The target was a PqqD family protein from Clostridium, possibly a single domain of it, with the sequence: MDIKLNTKVLKNCNTYVSEINEDKAIMNLEKGEYFALNSIGSRIWDALDETSIPSEIINILIKEYDINEEKCTDSVLKFLNKLYEIGLLNIA

The starting design was a 126-residue nanobody: QVQLQESGGGLVQAGGSLRLSCAASGSTFSIYAMGWYRQAPGKEREFVAGIFSIGIANYADSVKGRFTISRDNAKNTVYLQMNSLKPEDTAVYYCAVNDSILPARISDPDIEYDYWGQGTQVTVSS

This is the structural model for those sequences.
């Protein structure tokens, strides 16, 4: 995986975001593809406005949700690497 | 572990209607994709309809205009309203959910579903 705990990441600014409740639909404007995020994926997307560092995102989620740190780490890294793969996230 | 409880199947005359329900429990996060598949004897399981938590729905061409999918996010329950039923709609209908954290492409109905119900029989007589 290209993104690790200390890899600085930034949202792709060429995106369009729609929100319904806690969930999001995000379009990669360059590719014209829409993606749906669930509540936790949407919270991670919003946390990228607070920090560029995956380990800091994990710390935010552990404080807000009752989840195991090891499982949270695995899920966040997989999620961020997927965002990078589909063009919604860049490595700084 | 997500558990799925399907209901609403049965026998109906052609032209009639049925409403299927599927309640999901045991999910840690909101379930962002829920859907219905069906399988007639001797055939492959085929996509019927899917819906994201944000309310965007997709349908197989064979059911467009006749079937309506909806969901109640508070109950993690998906519904399939089946109108103008035809004998070819006879199948076992399966509820499916994706509770993965990963982004799902909205325009691609071939979402990988993690959990499946046991199925409910829908029989449409002529």
């Amino acid at each position: 995986m290209d993104i690790k705990l200390n890899t600085k990441v930034l949202k792709n600014c060429n995106t369009y975001v729609s929100e319904i409740n806690e969930d999001k639909a995000i379009m990669n404007l360059e590719k014209g593809e829409y993606f749906a995020l669930n509540s936790i994926g949407s919270r991670i997307w919003d946390a990228l406005d607070e920090t560029s560092i995956p380990s800091e995102i994990i710390n935010i989620l552990i404080k807000e949700y009752d989840i195991n740190e090891e499982k949270c780490t695995d899920s966040v890294l997989k999620f961020l690497n997927k965002l990078y793969e589909i063009g919604l996230l860049n490595i700084a | 572990q997500v558990q799925l409880q399907e209901s609403g199947g049965g026998l109906v005359q052609a032209g009639g209607s049925l409403r299927l329900s599927c309640a999901a429990s045991g999910s840690t996060f909101s379930i962002y994709a829920m859907g219905w598949y069906r399988q007639a004897p001797g055939k492959e399981r085929e996509f019927v309809a899917g819906i994201f938590s944000i309310g965007i729905a997709n349908y197989a061409d064979s059911v467009k205009g006749r079937f309506t999918i909806s969901r109640d996010n508070a109950k993690n329950t998906v519904y399939l309203q089946m109108n103008s039923l035809k004998p070819e709609d006879t199948a076992v209908y399966y509820c499916a959910v994706n509770d993965s954290i990963l982004p799902a492409r909205i325009s691609d109905p071939d979402i990988e579903y993690d959990y499946w119900g046991q199925g409910t029989q829908v029989t449409v007589s002529s």

The site on the target combined strand residues (Ile20, Asp23 to Ala25, and Glu33 to Leu37), the loop residues Asn38 and Tyr65, and a helical surface that included Ser39, Ile40, Phe79, Lys82, Leu83 and Ile86. Residues are numbered sequentially along each chain, not by an antibody scheme. All structures and changes in binding described here were computed, not measured. Each variant was made from the working design, the best found up to that point, and compared with it. At the outset, the nanobody could not be placed reliably on the target.

## Variant 1: I106V

I106V shortened Ile106 in the nanobody's CDR3, a residue with no assignable contacts. Predicted binding was essentially unchanged. The placement stayed uncertain, and the mutation was not kept.

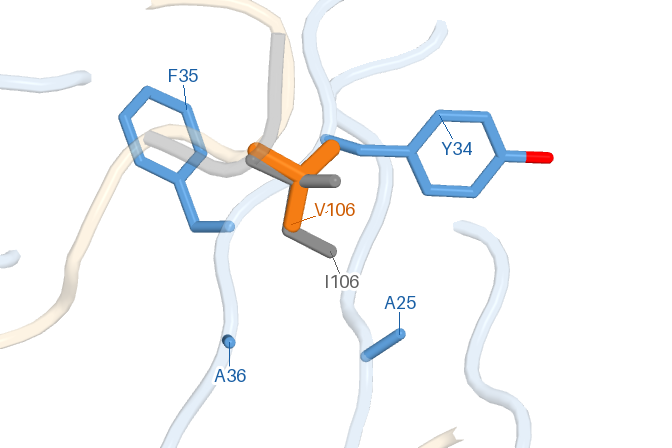
I106V beside target Ala25, Tyr34, Phe35 and Ala36, with the old side chain in gray, the new one in orange and target residues in blue. Each close-up shows one of several predicted models, with close polar atoms joined by dashes; the discussion ignores those that don't recur across predictions.

## Variant 2: F29L+F52L+S100T

F29L+F52L+S100T exchanged phenylalanines in CDR1 and CDR2 for leucines and added a methyl group in CDR3, all at positions without known partners. By the model, the variant was about as likely to bind as before. No defined interface emerged, and the starting design stood.

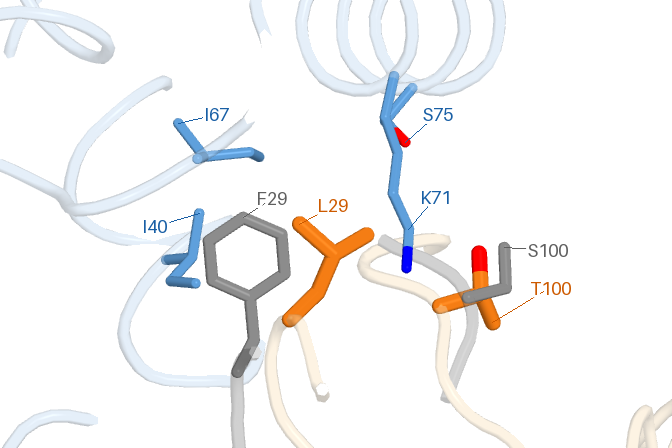
F29L and S100T near target Ile40, Ile67, Lys71 and Ser75, with the old binder laid onto the new pose.

## Variant 3: F29W+I54E+A104L

F29W+I54E+A104L enlarged side chains in CDR1 and CDR3 and put an acid in CDR2, again where contacts were unresolved. The combination was predicted neither to improve nor to impair binding. With the orientation still in doubt, it revealed little about these positions and was dropped.

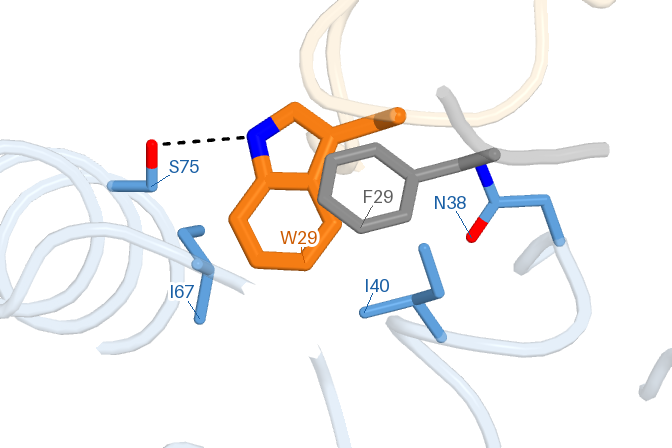
F29W near target Asn38, Ile40, Ile67 and Ser75.

## Variant 4: I54V+P103V+A104G

I54V+P103V+A104G trimmed Ile54 in CDR2 and replaced Pro103 and Ala104 in CDR3, none of which had established contacts. The variant was predicted to improve binding and became the working design.

A well-defined complex now appeared. Val54 rested against the target's Asp23, Lys24 and Ala25. Val103 met a largely nonpolar patch formed by target Leu37, Phe79, Lys82 and Leu83, while Gly104 made a backbone-to-backbone hydrogen bond with target Ala36. CDR3 may have become better able to lie along the target's strand, although no single mutation could be credited from this variant.

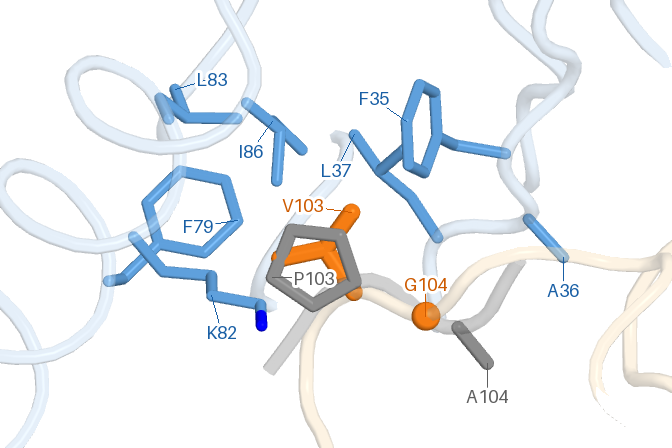
P103V and A104G among target Phe35, Ala36, Leu37, Phe79, Lys82, Leu83 and Ile86.

## Variant 5: L102P

L102P replaced CDR3 Leu102, which touched the target's Ile40 and Phe79 and hydrogen-bonded, backbone to backbone, with its Asn38. The mutation was predicted to destabilize the complex severely and was discarded. The nanobody lost its defined placement. Proline restricts the backbone and lacks an amide hydrogen, so it probably could not follow the path that the loop took here.

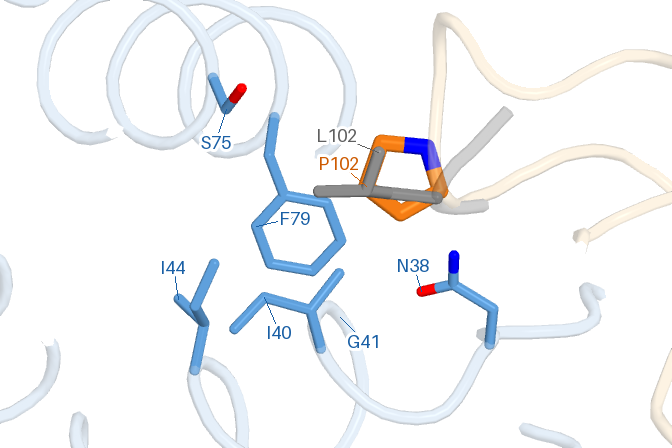
L102P near target Asn38, Ile40, Gly41, Ile44, Ser75 and Phe79.

## Variant 6: L102R

L102R put a long, charged side chain in place of the same leucine, beside target Asn38, Ile40 and Phe79. Binding was predicted to stay about level, so leucine was retained.

Arg102 only grazed the target's Ala36, Leu37, Asn38 and Phe79, without the backbone bond. CDR1 also shifted: Phe29 left target Tyr65 for Ile67 and Ser75, and Ser30 traded hydrogen bonds with target Asp23 and Ser39 for one with Asn38. These adjustments may have compensated, and they suggested that losing the backbone bond did not by itself explain the proline result.

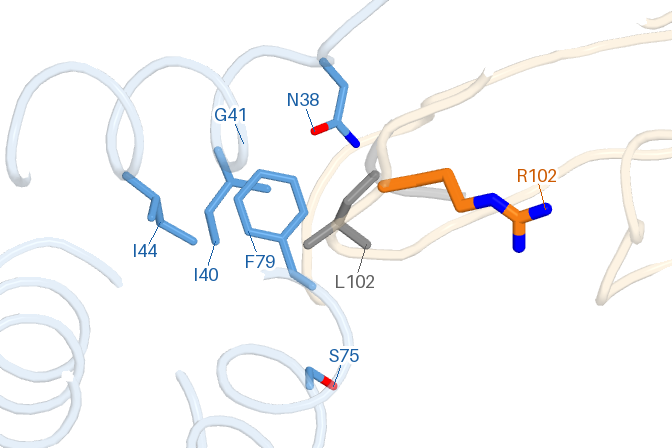
L102R near target Asn38, Ile40, Gly41, Ile44, Ser75 and Phe79.

## Variant 7: R105Y

R105Y removed CDR3 Arg105, which formed a salt bridge with the target's Glu33 and lay against its Phe35. The model rated this variant less likely to bind, and it was set aside. Its position on the target became uncertain. Tyrosine can stack with an aromatic ring but carries no positive charge, making the lost salt bridge a plausible cause.

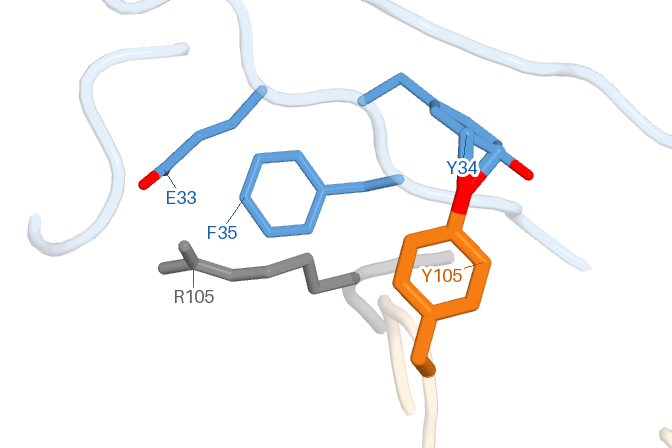
R105Y beside target Glu33, Tyr34 and Phe35.

## Variant 8: R105P

R105P exchanged that arginine, with its contacts to target Glu33 and Phe35, for proline. Binding was predicted to be greatly impaired, and arginine stayed. Again the complex was unresolved. Besides removing the charge, proline probably distorted a stretch of CDR3 that paired with the target's strand, which would explain why it cost more than tyrosine.

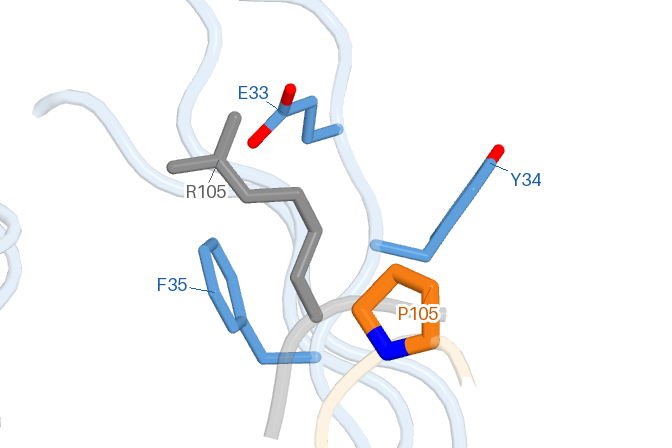
R105P beside target Glu33, Tyr34 and Phe35.

## Variant 9: F29Y+Y32S+R105Y

F29Y+Y32S+R105Y altered CDR1 Phe29, which touched target Ile40 and Tyr65, CDR1 Tyr32, which touched target Ala36, and Arg105, the partner of target Glu33 and Phe35. Together they were predicted to destabilize the complex and were not adopted. No dependable interface remained. Since R105Y alone had already been unfavorable, the share of the CDR1 mutations could not be judged.

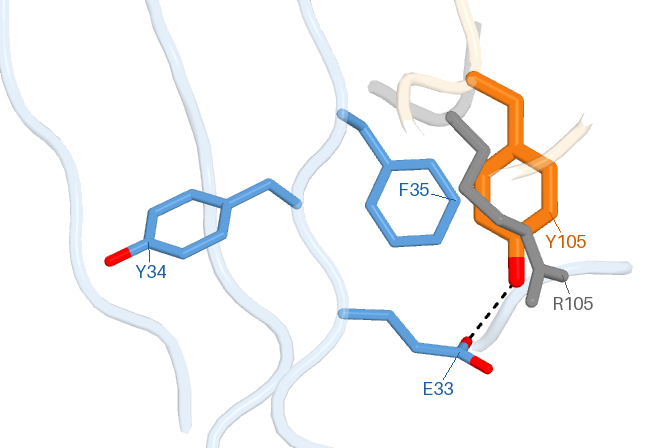
R105Y, one of this variant's mutations, beside target Glu33, Tyr34 and Phe35.

## Variant 10: P109I

P109I changed CDR3 Pro109, which had no consistent contact with the target. By the model, the variant was much more likely to bind, and it became the working design. Ile109 also stayed clear of the target, so contacts did not explain the gain. Releasing the proline constraint may have helped CDR3 reach its bound shape.

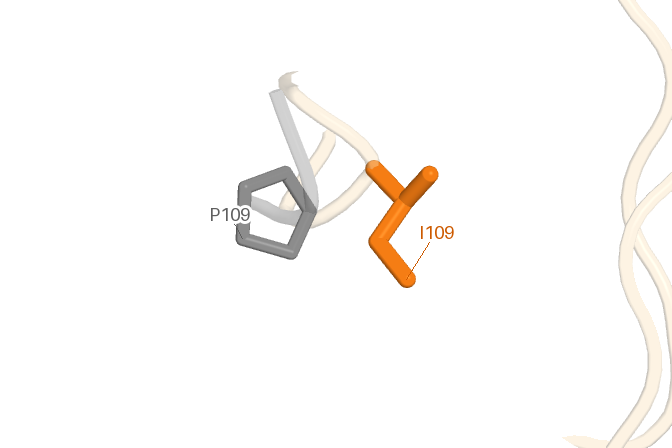
P109I, with no target residue close enough to be drawn.

## Variant 11: I101N

I101N made a polar residue of CDR3 Ile101, which only brushed the target's Asn38. The mutation was predicted to improve binding and was carried forward. Asn101 had equally little contact, but the neighboring Leu102 now reached target Gly41. The effect was probably indirect, with the loop seating more closely once a little-used hydrophobic side chain was gone.

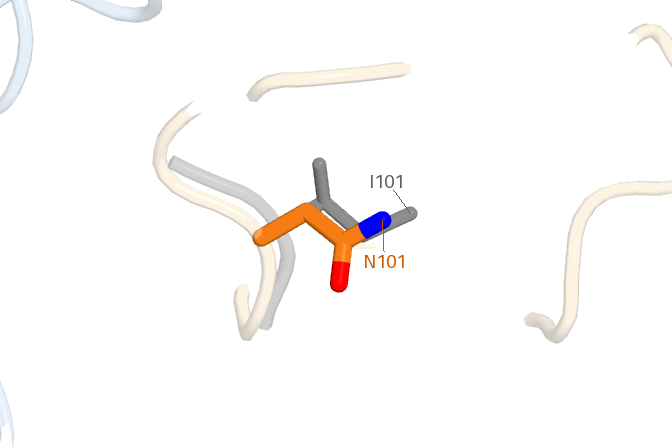
I101N, with no target residue close enough to be drawn.

## Variant 12: G104A

G104A restored the original methyl group at Gly104, whose backbone bonded to that of target Ala36. This was predicted to impair binding sharply, and glycine was kept.

The hydrogen bond survived, but CDR2 loosened: Ser53 lost its contact with target Asp23 and its hydrogen bond to the backbone of target Leu37, and Val54 lost target Ala25. Even a methyl group seemed too much here, perhaps because it altered the loop's shape or the nanobody's approach. This implied that A104G had contributed to the gain in variant 4.

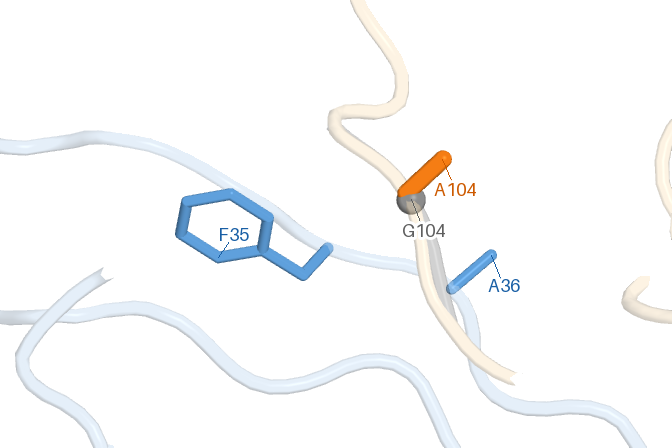
G104A beside target Phe35 and Ala36.

## Variant 13: F29Y

F29Y added a hydroxyl group to Phe29, which lay against target Ile40 and Tyr65. The variant was less likely to bind, according to the model, and was not retained. Tyr29 kept both partners, yet Ser53 parted from target Asp23 and Leu102 from target Gly41. The hydroxyl may have suited this largely nonpolar spot poorly and nudged the other loops out of place.

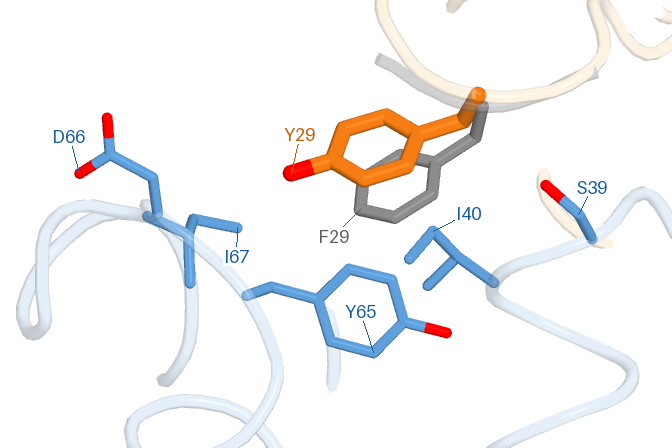
F29Y near target Ser39, Ile40, Tyr65, Asp66 and Ile67.

## Variant 14: A33R

A33R introduced arginine at the nanobody's Ala33, a CDR1 residue without lasting target contact. The complex was predicted to be stabilized, and the mutation joined the working design. Arg33 found no regular partner on the target either, leaving the gain unexplained by contacts. Support for neighboring loops or longer-range attraction to the acidic target were possible reasons.

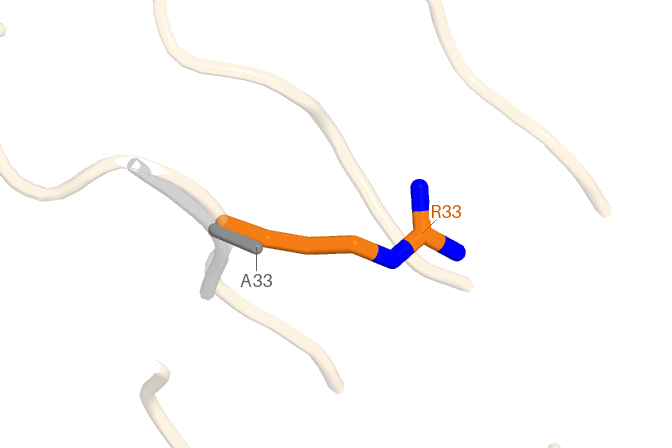
A33R, with no target residue close enough to be drawn.

## Variant 15: L102R

L102R was tested again in the updated working design, where Leu102 bonded to the backbone of target Asn38 and touched Ile40 and Phe79. Predicted binding hardly moved, and leucine remained.

This time Arg102 preserved those interactions, leaned on target Asn38 and hydrogen-bonded to target Ser75. The nanobody's Ile56 also reached target Tyr34, and Val103 reached target Ile86. Arginine's aliphatic stem could apparently stand in for leucine, but the added contacts brought no predicted advantage.

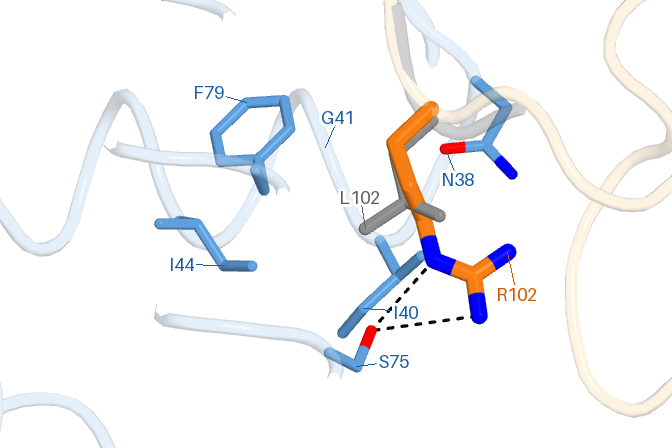
L102R in the updated design, near target Asn38, Ile40, Gly41, Ile44, Ser75 and Phe79.

## Variant 16: Y32S

Y32S, now on its own, removed the CDR1 aromatic ring that rested on target Ala36. The model found the variant far less likely to bind, and it was discarded. The nanobody no longer settled in a defined position. Serine was probably too small to cover the alanine or to brace the surrounding loops.

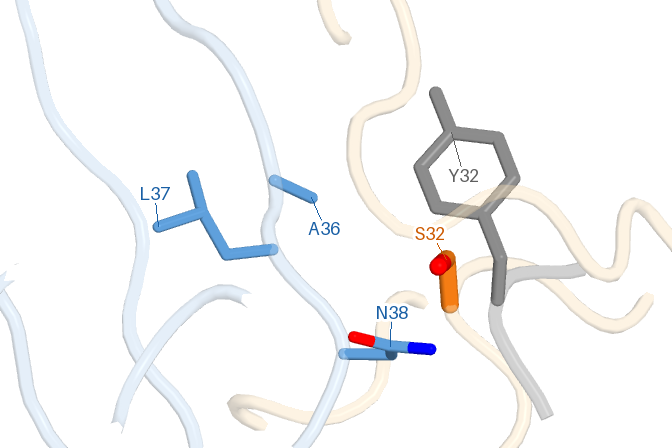
Y32S near target Ala36, Leu37 and Asn38.

## Variant 17: G104Y

G104Y placed a bulky ring on Gly104, the backbone partner of target Ala36. It was predicted to destabilize the complex strongly, so glycine again stayed. No reliable arrangement was found. Taken with G104A, this suggested that the position lacked room for a side chain or needed a backbone shape peculiar to glycine.

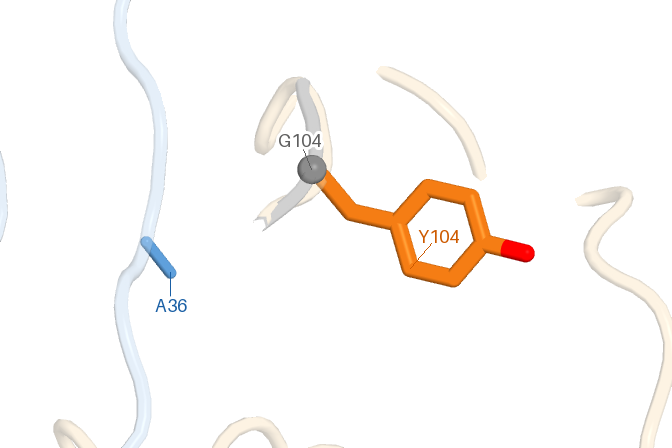
G104Y beside target Ala36.

## Variant 18: V103P

V103P returned proline to position 103, where valine touched target Leu37, Phe79, Lys82 and Leu83. The predicted stability of the complex was about the same, and valine was kept.

Pro103 held these contacts and added target Ile86. Leu102 lost target Ile40 and its backbone bond to target Asn38, but Ser100 and Asn101 formed hydrogen bonds to Asn38, and Asn101 touched Ile40. Either compact, nonpolar residue seemed able to fill the patch, so valine was not essential in this background.

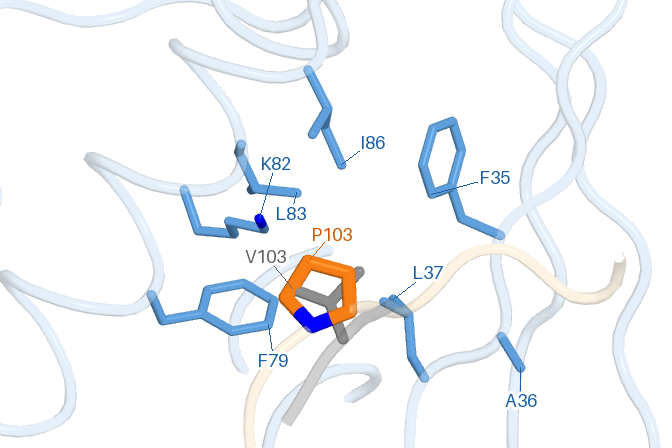
V103P among target Phe35, Ala36, Leu37, Phe79, Lys82, Leu83 and Ile86.

## The final design and the target's preferences

The best design was variant 14, carrying A33R+I54V+I101N+P103V+A104G+P109I. It had a confidently modelled interface and was predicted to be far more likely to bind than the starting nanobody. Its sequence was: QVQLQESGGGLVQAGGSLRLSCAASGSTFSIYRMGWYRQAPGKEREFVAGIFSVGIANYADSVKGRFTISRDNAKNTVYLQMNSLKPEDTAVYYCAVNDSNLVGRISDIDIEYDYWGQGTQVTVSS

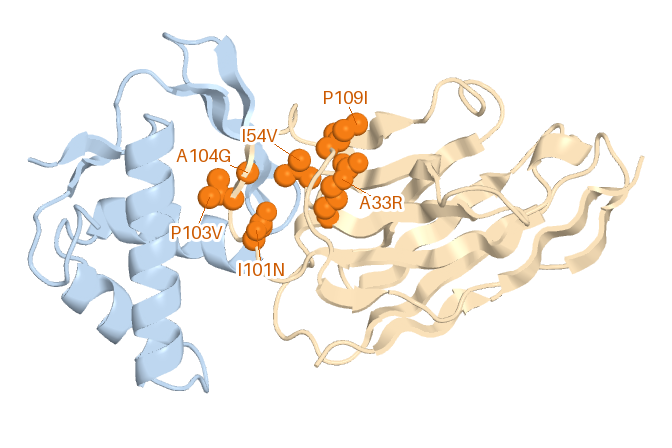
The whole final complex, with the target in pale blue, the binder in pale orange and side chains that differ from the start as orange spheres.

The predictions favored a CDR3 lying along the target's strand, with the backbones of Leu102, Gly104 and Ile106 hydrogen-bonded to those of target Asn38, Ala36 and Tyr34, respectively. Position 102 accepted leucine or arginine against target Ile40 and Phe79, and position 103 accepted valine or proline in the patch around target Leu37 and Leu83. Glycine was preferred at 104, and arginine at 105, opposite target Glu33 and Phe35.

In CDR1, the model favored phenylalanine at 29 against target Ile40 and Tyr65, and tyrosine at 32 over target Ala36. The nanobody's Ser30, Phe52, Ser53, Val54 and framework Asn73 completed the interface around target Asp23 to Ala25 and Ala36 to Ser39, though none was varied alone. Arg33, Asn101 and Ile109 of the nanobody were favored despite little or no contact, probably for indirect reasons. The changes to avoid, by these predictions, were proline at 102 or 105, a side chain at 104, loss of the charge at 105, a hydroxyl on the ring at 29 and loss of the ring at 32.